# Replacements in a minibinder against a Microscilla STAS/SEC14 domain

A proline flanked by glutamates marked the start of a helix in the target, a STAS/SEC14 domain-containing protein from Microscilla. Nearby lay a second helix with several hydrophobic side chains. The binder set against this site was a 64-residue miniprotein.

Target sequence: MLQELFNSDFCTISFNKSQQNIQIAWQTPPVAIENQDFKDSLSQLVLVIEAYQPVSLIINAEYFNFTIEPELQEWYQQNIITKYLEANIKKIGIIKPQDFVTGLSMEQMFKAVVSSGKISLSFFNDIDAVNDWLNEQEIAA

Starting binder: SMTLAEEIRFLREIRKRFSLSPFRRLLRYLSRMVEFEDKKEPDPEAERFLAEFKRAFEKKKAAQ

Here is the predicted structure of the unmutated complex.
Amino acid sequence: MLQELFNSDFCTISFNKSQQNIQIAWQTPPVAIENQDFKDSLSQLVLVIEAYQPVSLIINAEYFNFTIEPELQEWYQQNIITKYLEANIKKIGIIKPQDFVTGLSMEQMFKAVVSSGKISLSFFNDIDAVNDWLNEQEIAA
Amino acid sequence: SMTLAEEIRFLREIRKRFSLSPFRRLLRYLSRMVEFEDKKEPDPEAERFLAEFKRAFEKKKAAQ
């Protein structure tokens, strides 16, 4: 059962108790999203993560249309990724944005954590693919 | 079969939907990335690539 915890013009944040994951779903806002709106939304996500301690995170960026410029990518790496690591989040599944440039900026934003291998992070076309991936059982040889 | 007028209208609708907007946004983003990385460690190859990409964008813009 998915419980909505936060709702704004820019995103919703929900907790799935049975899967122990948090989903942040970006929305199409009535006004153009700016850097501070992005930061404020992610600060809320951190508070929710700290309170609910999920094992995994779903980032639904399908309708996200905001080019994350390099300075903001660095801010995210320093302020948000560090919180994911502190909370022991193991998997992050991202539903790709429809906007190509937005998607490119997001991939760059996550490049260092993907390369580190500390969090298993992958991009997907839809929520069903993410859920299948999150529910995969590790098969012992 | 389509008339000439219908064909022209169809092509205009396709051109309107495939605007320069995605290319402009990509060029702007790449420019910001090069500028940001140059503050850390200058990369002449990245600057040359961006200049070539910018010329291709302007050629495409002129063709529309």

All structures and outcomes were computed, and none was confirmed by experiment.

The starting design met the target through its second helix, from R25 to F36. Each mutant was made from the current lead, the best design up to that point, and compared with it. Residues cited below belong to the binder up to position 64 and to the target from 65 onward.

## R28N+Y29T

The R28N+Y29T mutant was predicted to bind worse, and it had no reliable placement on the target. Binder R28 had only grazed target E69, whereas Y29 had rested against T67, V101 and S105 and hydrogen-bonded to Q73. Threonine is probably too short to span those residues, although the two replacements were not tested separately.

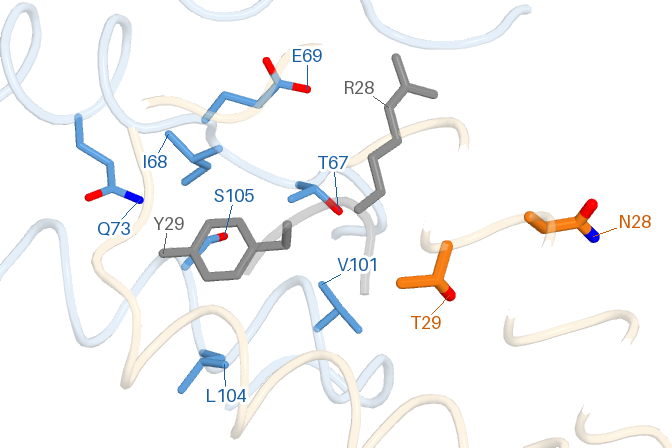
R28N+Y29T is overlaid on the earlier pose near T67, E69, Q73 and V101, with old side chains gray, new ones orange and target residues blue. Dashes in these pictures mark polar contacts in a single prediction; the discussion ignores those that don't recur across predictions.

## R25Y+L26M

The calculation disfavored R25Y+L26M and left its binding mode uncertain. Binder R25 had formed a salt bridge with target D99 and a hydrogen bond to T67, and both R25 and L26 had leaned on V101. Tyrosine lacks the charge for that bridge, and methionine is more flexible than leucine. Either change could have mattered.

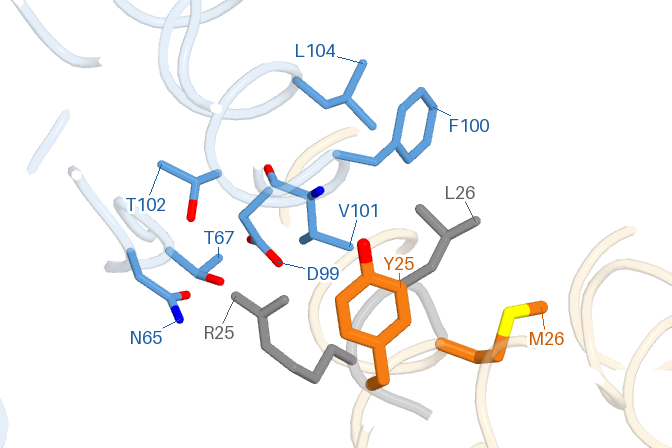
R25Y+L26M is overlaid on the earlier pose near target T67, D99, F100 and V101.

## R25L+Y29W

R25L+Y29W was expected to hurt, and no convincing complex emerged. Leucine could offer target V101 a nonpolar surface but could not reproduce arginine's bonds to T67 and D99. Tryptophan kept position 29 aromatic while adding bulk and removing the hydroxyl group. Hydrophobic character alone seemed insufficient for this pair of positions.

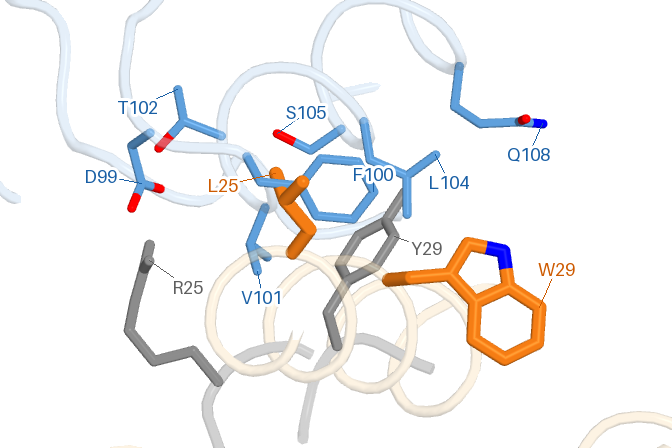
R25L+Y29W is overlaid on the earlier pose near target D99, V101, L104 and S105.

## E7Q

E7Q was predicted to be harmless, though it brought no clear gain. Neither glutamate nor glutamine at this position in the first helix made steady contact with the target. The starting design remained the current lead.

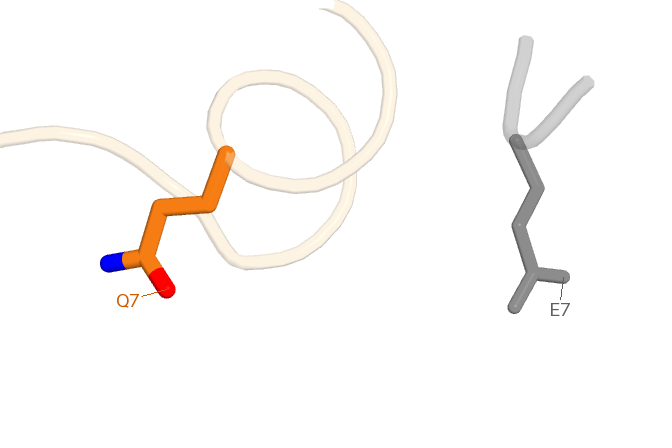
E7Q is shown with the old binder overlaid on the new pose and no target residue close enough to draw.

## D43N

D43N was expected to help, and it became the current lead. Position 43 lay in a binder loop and had no consistent target contact before or after, so the contacts did not explain the gain. Removing a negative charge might have suited an acidic target site, but that was only a conjecture.

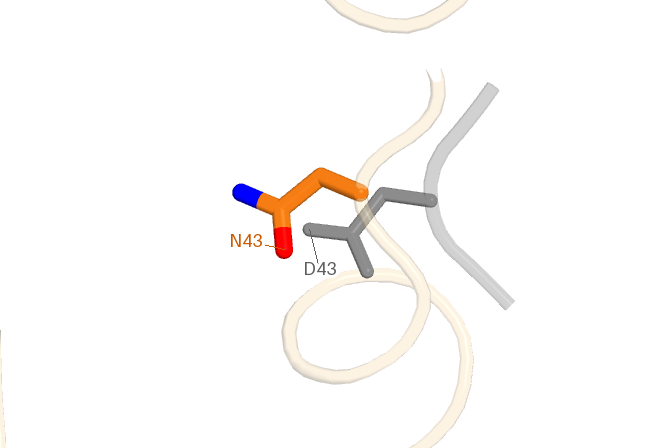
D43N is shown with no target residue close enough to draw.

## R32H

R32H was expected to be a much weaker binder, and its position on the target was unresolved. Binder R32 had lain against P70 while forming salt bridges with the flanking E69 and E71. Histidine is shorter and mostly uncharged at neutral pH, so it probably could not engage those carboxylates in the same way.

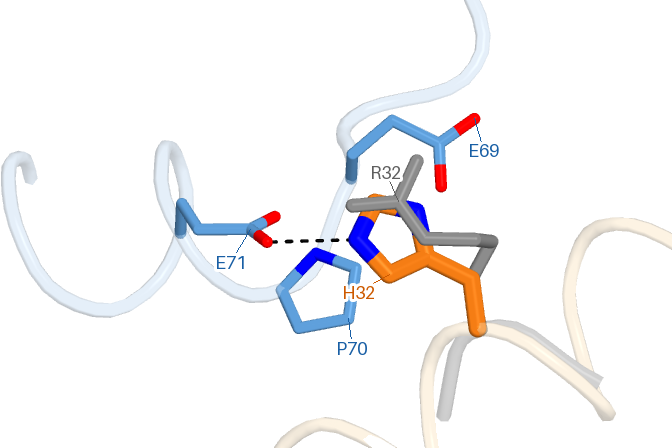
R32H is shown beside target E69, P70 and E71.

## F36R

F36R was favored by the calculation and joined D43N in the current lead. The phenylalanine had rested against target P70, E71 and E74. Arginine kept the packing with P70 and E71 and added salt bridges to E71 and E74. Its hydrocarbon stem and charged tip apparently suited a proline surrounded by acids. Elsewhere, the backbone of binder M2 gained a hydrogen bond to K111, and binder L11 came into contact with F100.

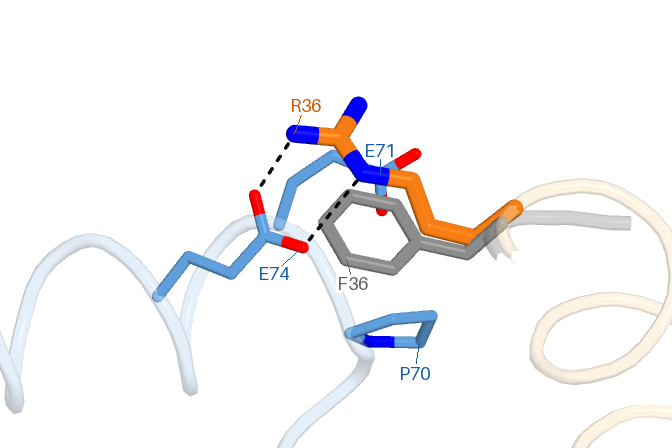
F36R is shown beside target P70, E71 and E74.

## L11V

The calculation strongly disfavored L11V. Leucine had reached from the binder's first helix to target F100, but valine made no steady contact, and the M2 hydrogen bond to K111 also disappeared. Valine is shorter and less suited to helices, so it may have both fallen short of F100 and unsettled the first helix.

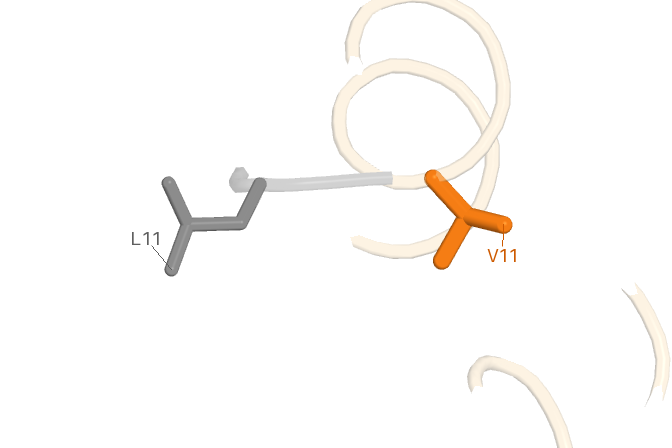
L11V is shown with the old binder overlaid on the new pose and no target residue close enough to draw.

## R32F

With R32F, the design was predicted to bind far worse and lacked a dependable pose. An aromatic ring can pack against a proline such as target P70, but phenylalanine has no charge for E69 and E71. As with histidine, the likely cost was the loss of arginine's salt bridges.

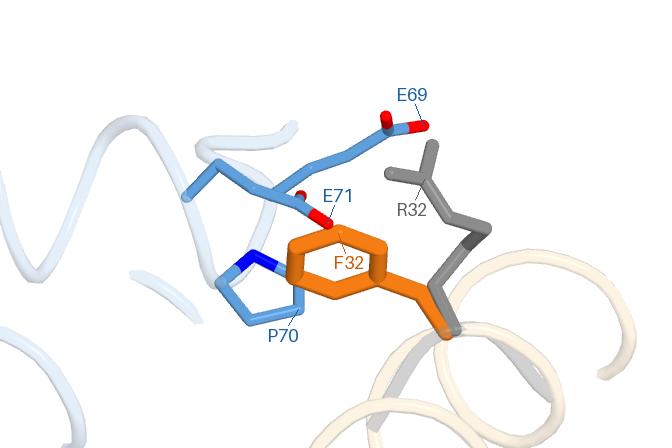
R32F is overlaid on the earlier pose near target E69, P70 and E71.

## E7Q+R12L

E7Q+R12L was predicted to be helpful, and both replacements entered the current lead. Position 7 only brushed target L104 and Q108 with either side chain, and position 12 made no steady contact. Nearby packing shifted: binder L26 gained contact with F100, while I14 lost F100 and Y29 lost V101.

These shifts gave no clear explanation. E7Q alone had been neutral in the starting design, which hinted at a role for R12L, but that replacement was never tested by itself.

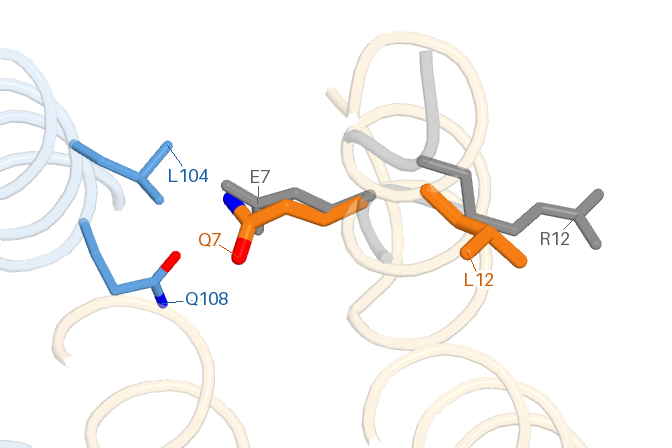
E7Q+R12L is shown with target L104 and Q108.

## K16D+L26I

K16D+L26I was expected to hurt badly. Binder L26 had touched both F100 and V101, whereas isoleucine reached only F100. Binder L11 gained contact with target L104 as Y29 lost it. Isoleucine's branching near the backbone may have disturbed this hydrophobic cluster. However, K16D reversed a charge in the first helix and could have contributed despite making no steady target contact.

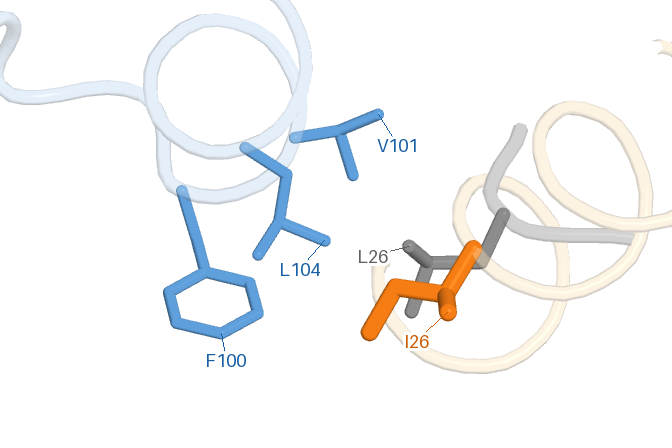
L26I is shown beside target F100, V101 and L104.

## R32D

R32D was predicted to be very harmful, and the mutant could not be placed with confidence. Aspartate put a short, negative side chain where arginine had paired with target E69 and E71. Repulsion was plausible, but neutral residues had also fared poorly here, so losing the long, positive side chain may have been enough.

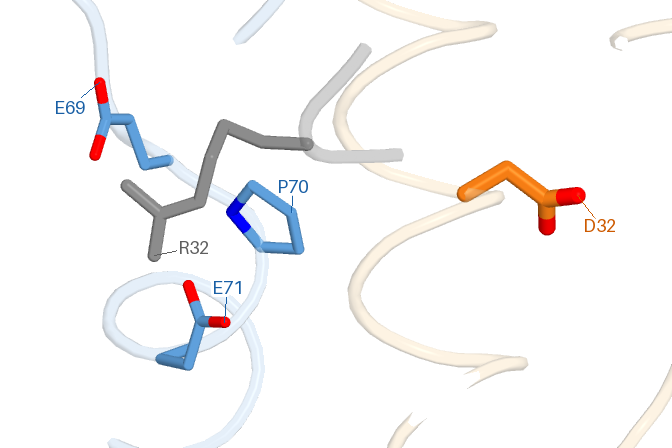
R32D is overlaid on the earlier pose near target E69, P70 and E71.

## Y29H+R32Y

Y29H+R32Y was expected to be a far weaker binder, with no trustworthy pose. Binder Y29 had packed against T67, L104 and S105 and hydrogen-bonded to Q73, an arrangement that the smaller histidine might not span. Tyrosine at 32 removed the charge facing E69 and E71. Because replacing R32 alone had already been so costly, this mutant revealed little about position 29.

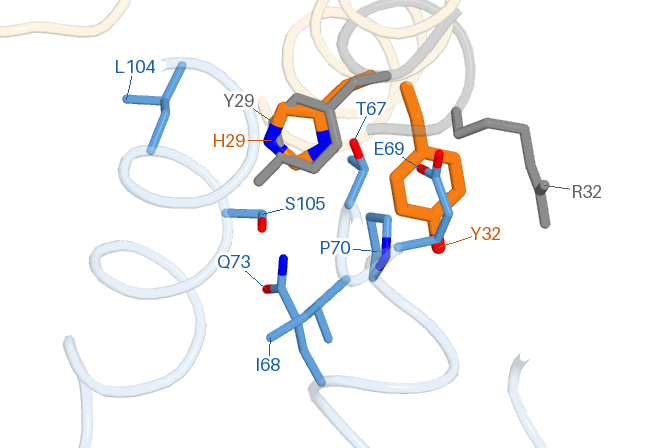
Y29H+R32Y is shown near target T67, E69, P70, Q73 and L104.

## R25Y+K40E

The calculation heavily disfavored R25Y+K40E and found no dependable complex. Binder R25 had formed a salt bridge with target D99, and K40 had formed one with E74. The mutant removed both positive charges and set a glutamate opposite E74. This probably weakened both ends of the binding helix, though the share of each replacement was unknown.

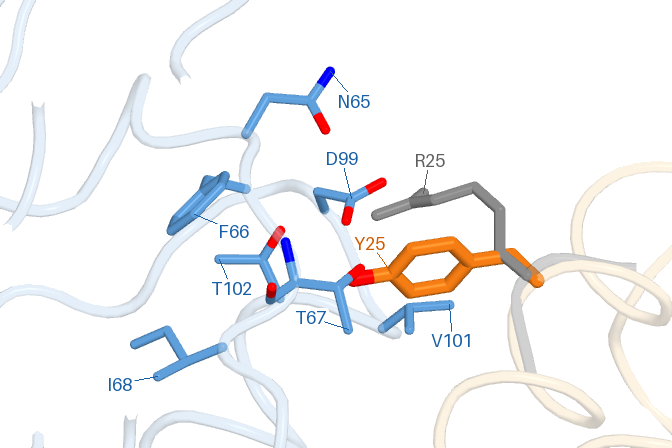
R25Y is overlaid on the earlier pose near target T67, D99 and V101.

## S1E

S1E was predicted to make little difference and was not carried forward. The binder's terminal serine had scarcely reached target K111. Glutamate packed against that lysine but formed no salt bridge, perhaps because a chain end is too mobile to hold one.

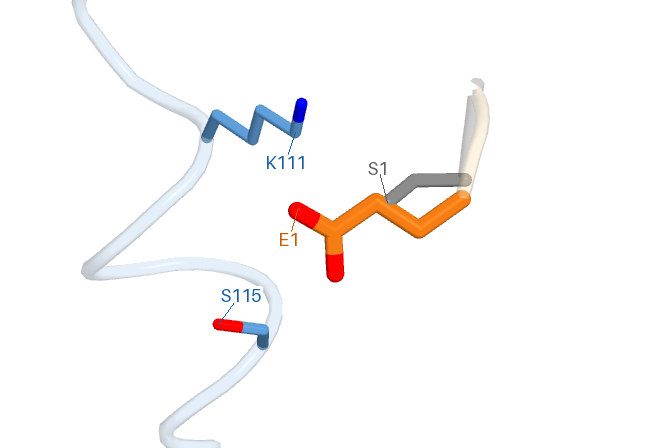
S1E is shown beside target K111 and S115.

## R36D

R36D was predicted to bind much worse. Aspartate still touched target P70 but lost the salt bridge that arginine had made with E74. Among the side chains tried at binder position 36, positive ranked above neutral and negative came out far below positive, as would be expected beside E71 and E74.

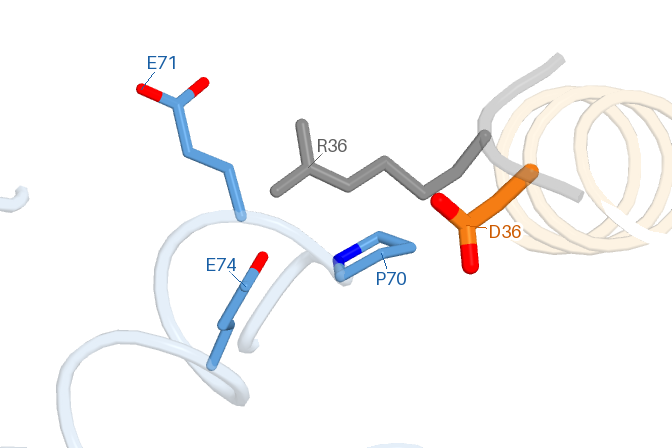
R36D is shown beside target P70, E71 and E74.

## The final design

The best design carried E7Q+R12L+F36R+D43N. It had a confidently modelled interface and was predicted to bind far better than the starting design.

Final binder: SMTLAEQIRFLLEIRKRFSLSPFRRLLRYLSRMVEREDKKEPNPEAERFLAEFKRAFEKKKAAQ

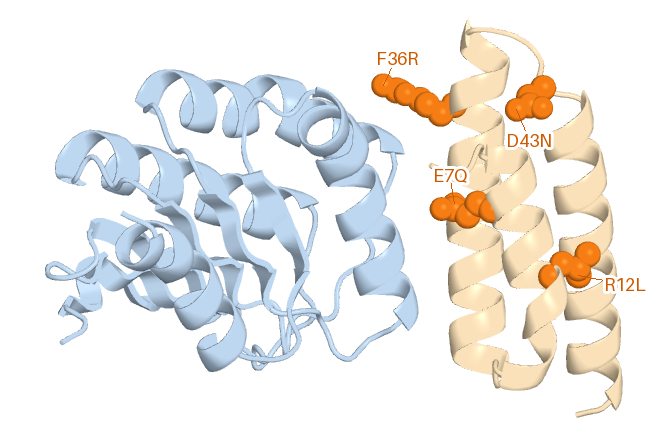
The final complex is shown with the target pale blue, the binder pale orange and the side chains that differ from the start as orange spheres.

## What the target wanted from a binder

The predictions favored long, positive side chains along the binder's second helix, facing the target's acids. The evidence was clearest for R32, opposite E69 and E71, and R36, opposite E74, both of which also packed against P70. In the final model, R25 paired with D99, R28 with E69 and K40 with E74, although these positions were changed only alongside others.

The rest of the site called for well-fitted nonpolar and aromatic side chains. Binder L11, F18 and L26 gathered around target F100, with L26 also covering V101, and M33 lay against P70 and Q108. Y29 combined packing on T67, L104 and S105 with a hydrogen bond to Q73. Of these positions, only 11 was tested alone, and there leucine was strongly preferred to valine.

The calculations argued against aspartate at 32 or 36, histidine or phenylalanine in place of R32, and a shorter side chain at 11. More tentatively, they favored leaving R25, L26, Y29 and K40 in place, since every mutant that altered one of them was predicted to bind worse.